Antibody Fv variants against ThiS

The target is the thiamine biosynthesis protein ThiS from Bacillales.

Target sequence: MELRINGQPVTVPDTIVTIDDLIHHFKLNQRMIIVEQNRNILIKENHQKTTVQNGDHIELVQFVGGG

Starting Fv, numbered sequentially along each chain: VH: EVTLKESGPALVKPTQTLTLTCTFSGFSLSTDIVAVGWIRQPPGKALEWLANISNEDDKLYNPSLKNRLTISKDTSKNQVVLTMTNMDPVDTATYYCARLYDAAYDVWGQGTMVTVSS VL: DIQMTQSPSSLSASVGDRVTITCLASEDIRQILAWYQQKPGKAPKLLIYAAKYLESGVPSRFSGSGSGTDYTLTISSLQPEDFATYYCQQLSSTPLTFGGGTKVEIK

Here is the predicted structure of the unmutated complex.
């Protein structure tokens, strides 16, 4: 599956189904993170409910990036 | 139920170091994906963000207060500590601690008033 | 630093009025914005997070909207308990800046 993540083209396994799967794939599941999918902000409760589609534009924003 | 409470001195002299403690309950800074931050409000003025510490011990500071702030946590005591050096009368404010969860400060302490005066 | 320009700084309104408060960010904050209510002598209370999501226990007359740099808090029918100061906050990048506040007063 081909995605655009933080502005870069990325290939991820087809076993990735949800946004939560994607977060675990990048080992960000213990970090405070904000997800934007195709310019829609996703609250934490929606990470497990929202599917990833081929060609999605995803931003993974970490609050810790400033420190 | 999530609660936070600030404690520290009500009066500080100019040049002294302020130490504030936030004691919280109802969540864990070791196991929950949360952070605790400090926000202040001078009397009659807007809110100003100071600092934040995450469950992973990542620390963020307001750059306008560069080198004056240190934030730390003691997860066994459910406490977050803020120190602010070289206090000045302009630092007189109510100081709040608050929990950061899911991109907002969702629960706040009652605040503690700190007056900086000779 | 991202500046948050909140307007108006104050307004007077009657019970039952529709009230609109605006926050303008100096750059795109990707809807990572919260709205707080503060009554005199009290801590701020979260109303809206992620620009549009209502915090649990907050009345449905409050709503948030916006994207990019322009964000709005709306109170559809103002109630006596809504007279307070309202703040926006961006949490997109440090420092996590607040708007200057909007004081809503009874007419």
């Amino acid at each position: 599956m081909e995605l655009r993540i933080n502005g870069q083209p990325v290939t991820v396994p087809d076993t990735i189904v949800t946004i939560d799967d994607l977060i675990h794939h990048f080992k960000l599941n213990q970090r405070m993170i904000i997800v934007e999918q195709n310019r829609n902000i996703l609250i934490k409760e929606n990470h497990q409910k929202t599917t990833v589609q081929n060609g999605d534009h995803i931003e993974l924003v970490q609050f810790v990036g400033g420190g | 139920e999530v609660t936070l409470k600030e404690s520290g001195p009500a009066l500080v002299k100019p040049t002294q170091t302020l130490t504030l403690t936030c004691t919280f309950s109802g969540f864990s800074l070791s196991t929950d994906i949360v952070a605790v931050g400090w926000i202040r409000q001078p009397p009659g003025k807007a809110l100003e963000w100071l600092a934040n510490i995450s469950n992973e011990d990542d620390k963020l500071y307001n750059p306008s207060l560069k080198n004056r702030l240190t934030i730390s946590k003691d997860t066994s005591k459910n406490q977050v500590v803020l120190t602010m050096t070289n206090m000045d009368p302009v630092d007189t404010a109510t100081y709040y601690c608050a929990r950061l969860y899911d991109a907002a400060y969702d629960v706040w302490g009652q605040g503690t008033m700190v007056t900086v005066s000779s | 630093d991202i500046q948050m320009t909140q307007s108006p700084s104050s307004l007077s309104a009657s019970v039952g009025d529709r009230v609109t408060i605006t926050c303008l960010a100096s750059e795109d904050i990707r809807q990572i914005l919260a709205w707080y209510q503060q009554k005199p002598g009290k801590a701020p209370k979260l109303l809206i997070y992620a620009a549009k999501y209502l915090e649990s226990g907050v009345p449905s007359r409050f709503s948030g909207s916006g994207s990019g740099t322009d964000y709005t808090l709306t109170i559809s029918s103002l109630q006596p308990e809504d007279f307070a100061t309202y703040y926006c906050q961006q949490l997109s990048s440090t420092p996590l800046t607040f708007g200057g506040g909007t004081k809503v007063e009874i007419k």

All structures and effects on binding are a model's predictions, and none has been measured.

Variant 1. If we introduce heavy A35Y/light R30Y, we expect much looser binding. In the starting design, heavy A35 grazes target M32, and light R30 forms a salt bridge with target E59. Tyrosine cannot keep that charge pairing, but the variant has no reliable modelled placement, so contacts cannot assign the loss to either mutation. The starting design remains the parent sequence.

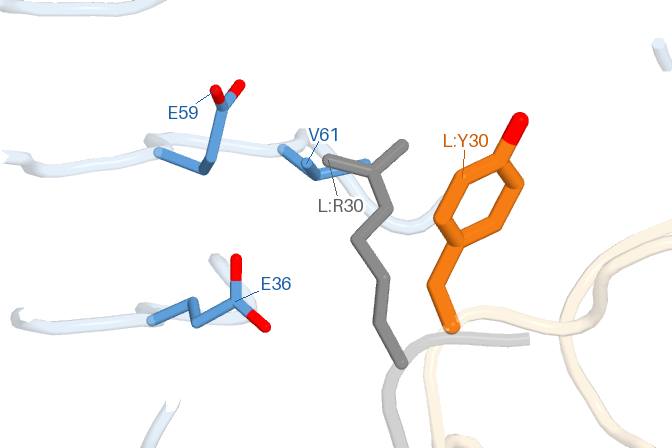
Light R30Y with target E36, E59 and V61, showing the old side chain in gray, the new one in orange and target residues in blue. Each close-up shows one of several predicted models, with close polar atoms joined by dashes; a bond that most other predictions lack is treated as absent in the text.

Variant 2. If the binder is given light R30Y/K52N, it will likely bind the target far worse. Both mutations remove positive charge, one opposite target E59 and the other at a marginal contact with target N40. The complex is again too uncertain to interpret. Light R30Y is common to both variants so far, which makes it a suspect without isolating it.

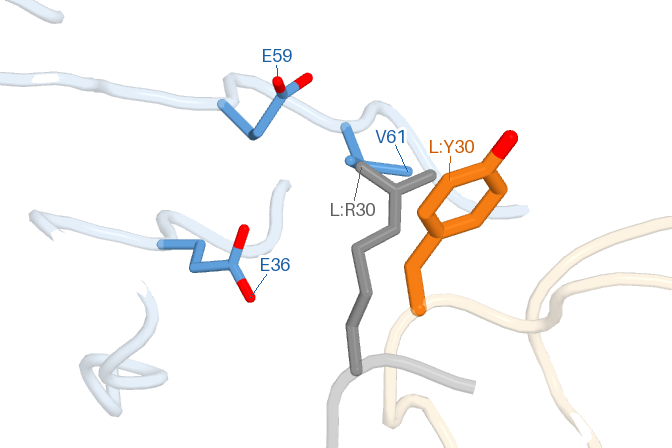
Light R30Y beside target E36, E59 and V61.

Variant 3. The heavy S54F/light A50V variant, set against the parent sequence, is a stronger predicted binder. In CDR-H2, heavy S54 only brushes target V64, whereas phenylalanine lies against target M32, F63 and V64. Light V50 keeps alanine's contact with target I41 and adds I43, although light Q31 loses target I41. Greater hydrophobic burial plausibly explains the gain, and either mutation could supply it. Both carry forward.

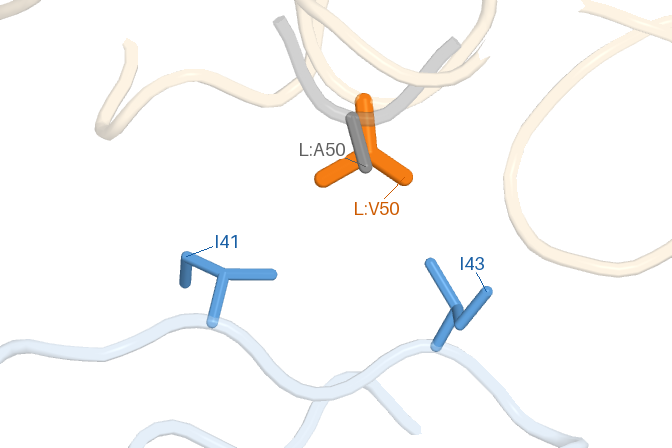
Light A50V with target I41 and I43.

Variant 4. If the binder undergoes light I32L, its complex with the target is predicted to form about as readily. Both isomers rest on target I34, suggesting that this CDR-L1 position tolerates different branching at the same size. The parent sequence keeps isoleucine.

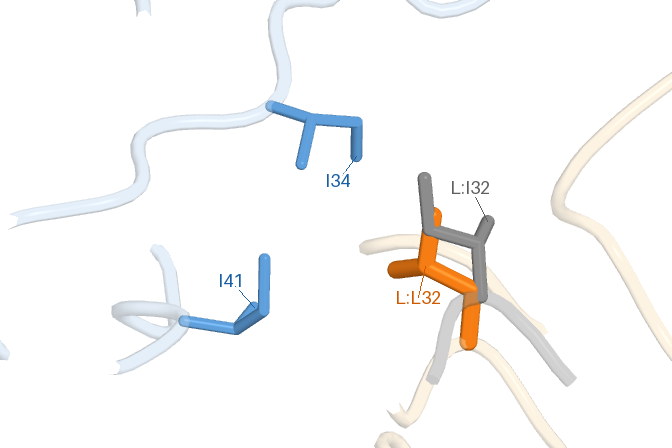
Light I32L with target I34 and I41.

Variant 5. With light I32W, the prediction is looser binding. Tryptophan retains target I34 and also reaches I41, so lost contacts do not explain the result. The large, rigid ring may fit here less comfortably than isoleucine or leucine, and it is dropped.

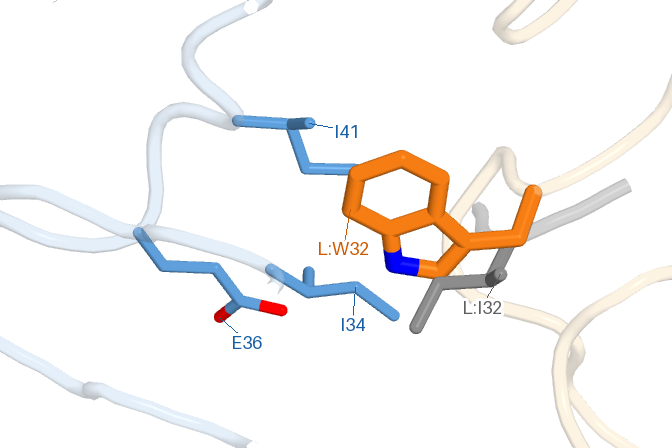
Light I32W with target I34, E36 and I41.

Variant 6. Given light V50A/L96M, the binder will likely bind the target better. Restoring light A50 gives up its contact with target I43, while light Q31 regains target I41. In CDR-L3, light L96 has no consistent partner, but methionine reaches target F63, as suits a flexible, nonpolar side chain beside an aromatic ring. Heavy L60 also gains target F63 as light L91 loses it, and light R30 picks up target V61. The effects of the two mutations are not separated, and both enter the parent sequence.

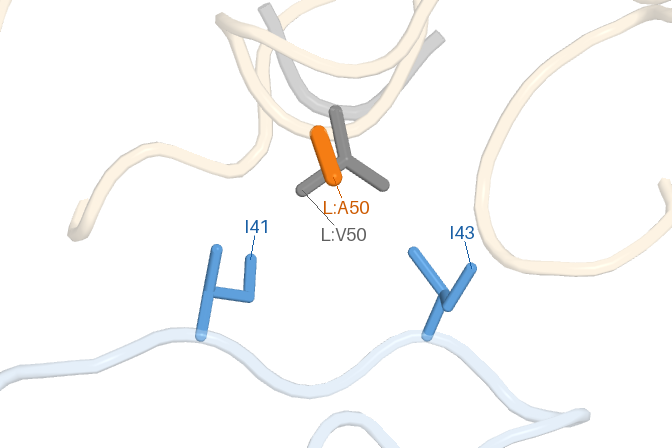
Light V50A with target I41 and I43.

Variant 7. The light R30Y variant is a weaker predicted binder than the parent sequence. Arginine pairs with target E59 and leans on V61, while tyrosine lies against target E36 and E59 without offsetting their charge. This acidic patch appears to prefer a positive side chain, even though light D28 gains a salt bridge to target R39 in the variant. Arginine stays.

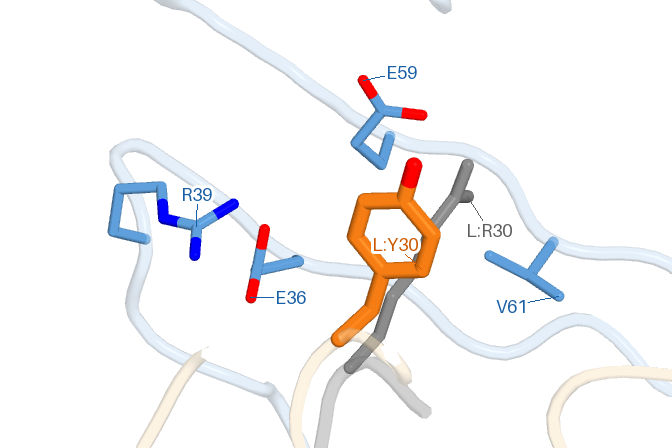
Light R30Y with target E36, R39, E59 and V61.

Variant 8. After heavy D58T/light I32Y, the complex is expected to form much less readily. Threonine loses the salt bridge from heavy D58 to target R31. Light Y32 keeps target I34, adds I41 and hydrogen bonds to E36. Nearby, light R30 gains a salt bridge to target E36 but leaves V61, and light K52 loses a hydrogen bond to target N40. The missing charge and another aromatic ring at light 32 may both contribute, and neither mutation is kept.

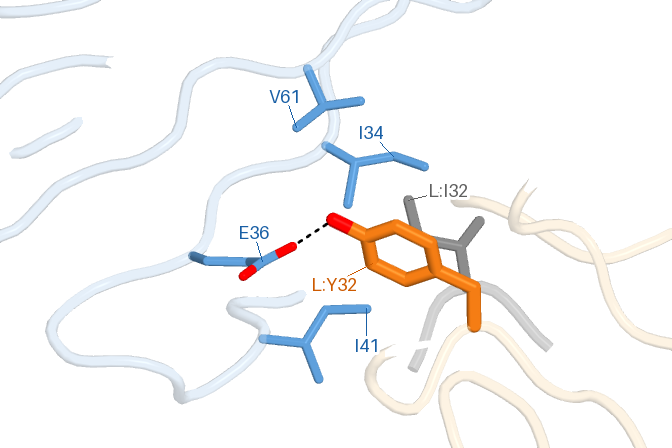
Light I32Y with target I34, E36, I41 and V61.

Variant 9. If we introduce heavy I33W/light Q31D, modelled binding is far looser. Heavy I33 sits against target Q30, R31 and M32, and light Q31 against target I41. Tryptophan might crowd the first site, and aspartate might put charge against a nonpolar surface at the second. With no dependable structure for the variant, both ideas remain conjecture.

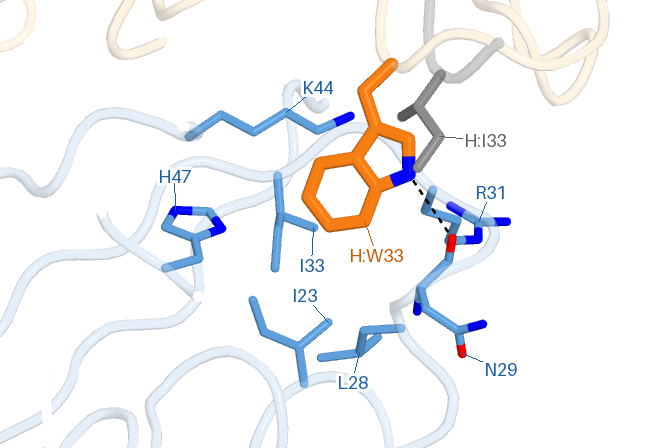
Heavy I33W with target I23, L28, N29, R31, I33, K44 and H47.

Variant 10. If the binder is given heavy A103Y, it will likely bind the target better. Alanine at this CDR-H3 position reaches only target I34. Tyrosine spans target I34, I41, L42, I43 and F63, and hydrogen bonds to the backbone of target V35 and L42. Light I32 gains target I41, and light R30 shifts from target E59 and V61 to E36. Filling a hydrophobic site while satisfying backbone groups seems to outweigh the salt bridges lost by light R30 and by heavy E56, which had paired with target R31. This becomes the parent sequence.

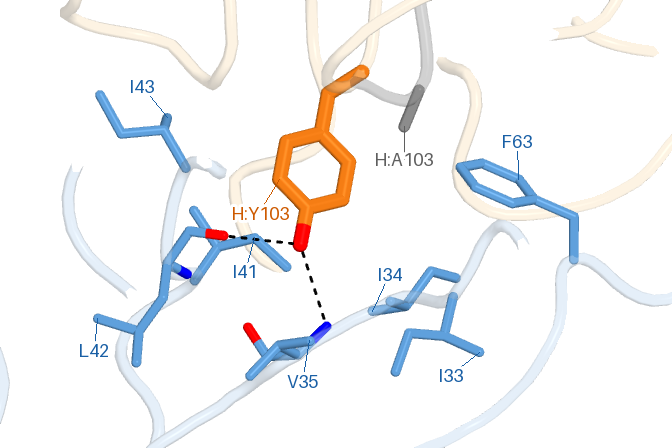
Heavy A103Y with target I33, I34, V35, I41, L42, I43 and F63.

Variant 11. Set against the new parent sequence, heavy D102Y/light I32A is a much weaker predicted binder. Heavy D102 contacts target I43 and K44 and hydrogen bonds to the K44 backbone. Tyrosine loses that bond and lies on target M32, I33, I34 and K44. Its neighbors suffer too: heavy Y101 leaves target K44, and heavy Y103 loses its bond to target V35 and its packing against L42. Light A32 gives up target I34 and scarcely reaches I41. Either mutation could be costly.

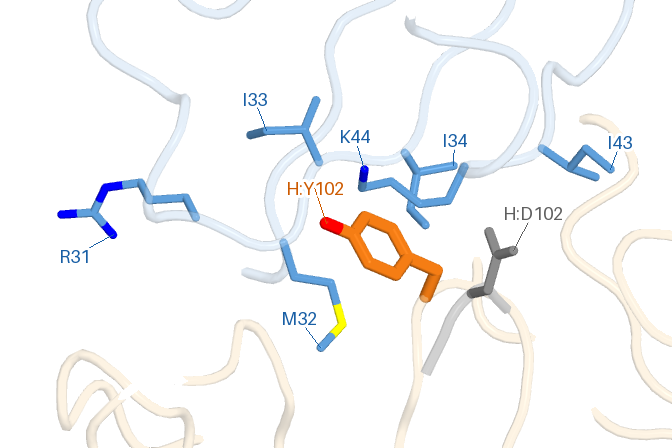
Heavy D102Y with target R31, M32, I33, I34, I43 and K44.

Variant 12. If the binder undergoes heavy L60D/Y103I, the complex is predicted to form less readily. Heavy D60 trades leucine's packing against target F63 and V64 for a hydrogen bond to the G65 backbone. Heavy I103 retains only target I41 and has no hydroxyl to offer. Both changes shed hydrophobic contact, and new contacts from heavy L100 and light L91 to target F63 apparently do not compensate.

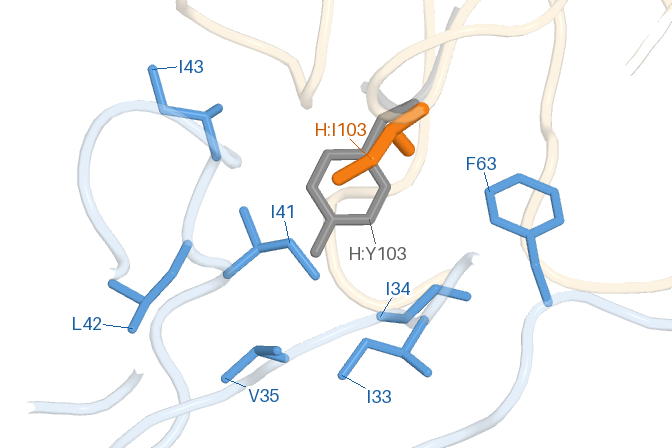
Heavy Y103I with target I33, I34, V35, I41, L42, I43 and F63.

Variant 13. With heavy F54D/light T94S, we expect roughly steady binding. Heavy D54 keeps target M32 but loses F63, while heavy A35 gains target M32. Light S94 hardly reaches target G65 and lacks threonine's hydrogen bond to the G66 backbone. The lost contacts may matter little, or the changes may offset each other. The parent sequence is unchanged.

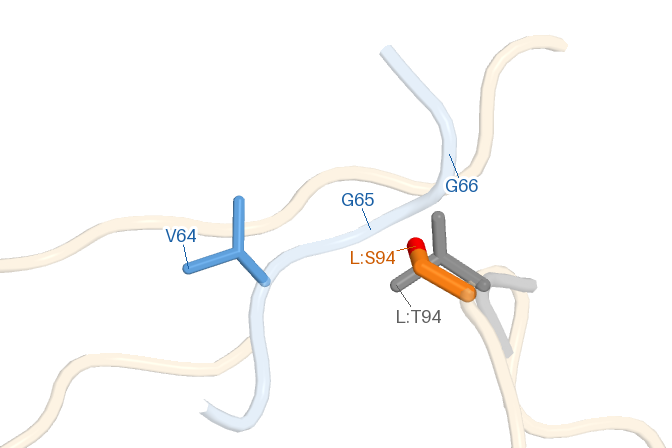
Light T94S with target V64, G65 and G66.

Variant 14. Given heavy Y101F, the binder will likely bind the target about as well. Either ring rests against target K44, so the hydroxyl appears dispensable. Heavy L60 loses target V64 without evident cost. Tyrosine is retained.

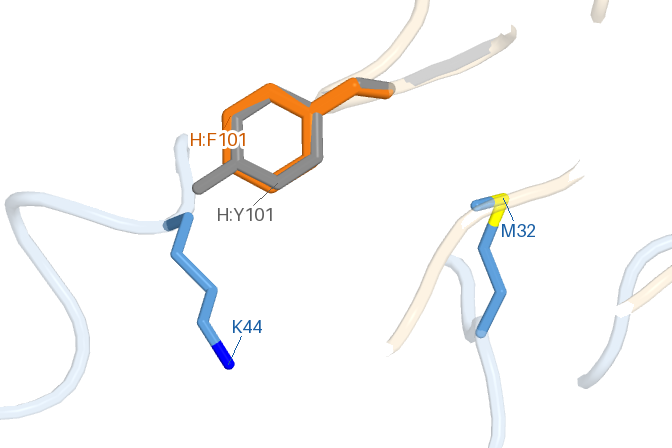
Heavy Y101F with target M32 and K44.

Variant 15. The heavy Y103P variant is predicted to be a far weaker binder than the parent sequence. Proline only skims target I34 and F63, giving up tyrosine's broad packing and backbone hydrogen bonds, and it may also constrain CDR-H3. Gains elsewhere, including the return of the salt bridge from light R30 to target E59, seem unable to make up for the vacated site.

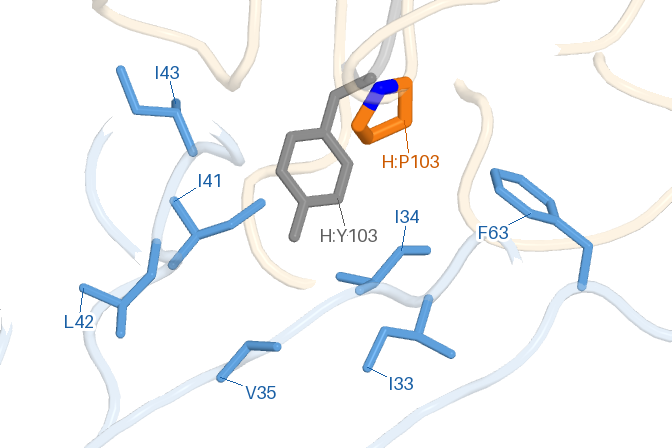
Heavy Y103P with target I33, I34, V35, I41, L42, I43 and F63.

Variant 16. After heavy D102W, the modelled complex forms much less readily. Tryptophan lies on target M32, I33 and K44, losing aspartate's contact with I43 and its bond to the K44 backbone. Heavy Y103 now bonds to that backbone, but loses its bond to target V35 and its packing against L42 and F63. As in variant 11, a bulky ring at heavy 102 appears to unsettle its neighbor, and here a single mutation suffices.

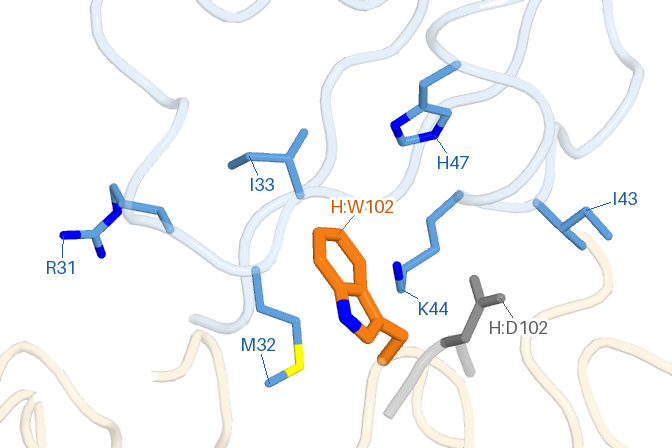
Heavy D102W with target R31, M32, I33, I43, K44 and H47.

Variant 17. If we introduce heavy E56Q, predicted binding holds about steady. In the parent sequence, glutamate is only marginally in contact with target R31, so its charge probably adds little. Glutamine settles against target Q30 and R31. Heavy F54 and D58 gain target V64, while light T94 leaves target G65 and G66. The mutation is not carried forward.

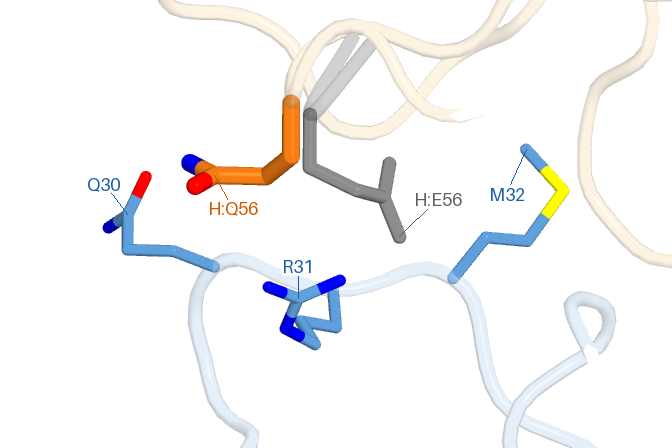
Heavy E56Q with target Q30, R31 and M32.

Variant 18. If the binder is given heavy Y103I alone, it will likely bind the target worse. Isoleucine again keeps only target I41 and loses the backbone hydrogen bonds, so this mutation could account for variant 12 without heavy L60D. The penalty is smaller than proline's, perhaps because isoleucine preserves some packing and leaves the loop freer.

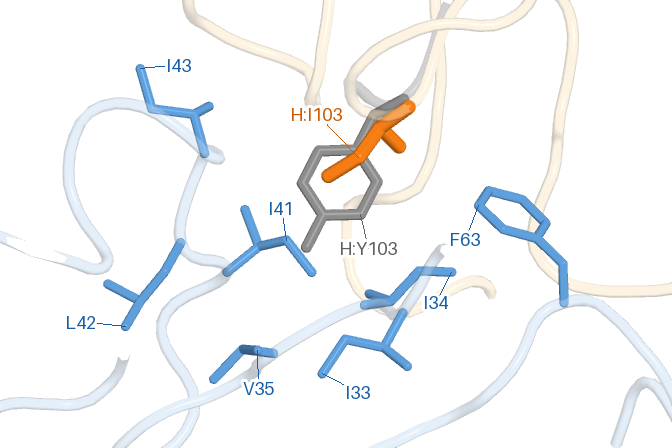
Heavy Y103I beside target I33, I34, V35, I41, L42, I43 and F63.

The best design is variant 10, which carries heavy S54F/heavy A103Y/light L96M and is predicted to bind far better than the start, with a confidently modelled interface.

Final sequence: VH: EVTLKESGPALVKPTQTLTLTCTFSGFSLSTDIVAVGWIRQPPGKALEWLANIFNEDDKLYNPSLKNRLTISKDTSKNQVVLTMTNMDPVDTATYYCARLYDYAYDVWGQGTMVTVSS VL: DIQMTQSPSSLSASVGDRVTITCLASEDIRQILAWYQQKPGKAPKLLIYAAKYLESGVPSRFSGSGSGTDYTLTISSLQPEDFATYYCQQLSSTPMTFGGGTKVEIK

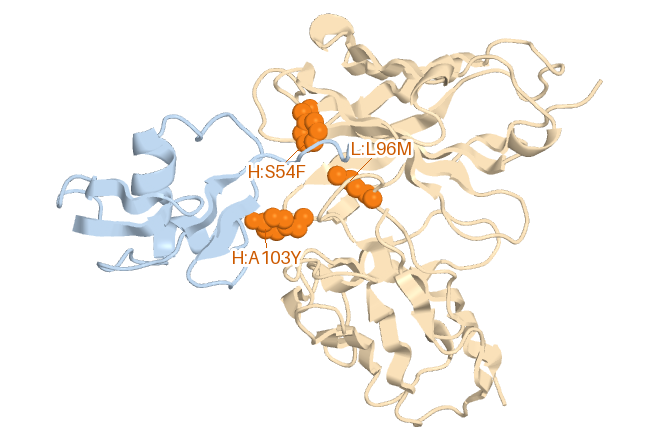
The whole final complex, with the target pale blue, the binder pale orange and side chains that differ from the start as orange spheres.

The predictions favor a binder that covers the hydrophobic surface of target I34, I41, I43 and F63 while hydrogen bonding to the adjoining backbone. CDR-H3 is central, with tyrosine at heavy 103 doing both jobs and a compact aspartate at heavy 102 bonding to the backbone of target K44. Light 32 suits a medium aliphatic side chain, and light 30 prefers arginine to tyrosine near target E36 and E59. Support for heavy F54 and light M96 around target F63, heavy I33 against target M32 and heavy D58 opposite target R31 comes only from paired mutations, and heavy F54 appears replaceable.

The predictions tolerate phenylalanine at heavy 101 and glutamine at heavy 56. They disfavor isoleucine or proline at heavy 103 and large aromatic rings at heavy 102 or light 32, even where those rings reach more of the target.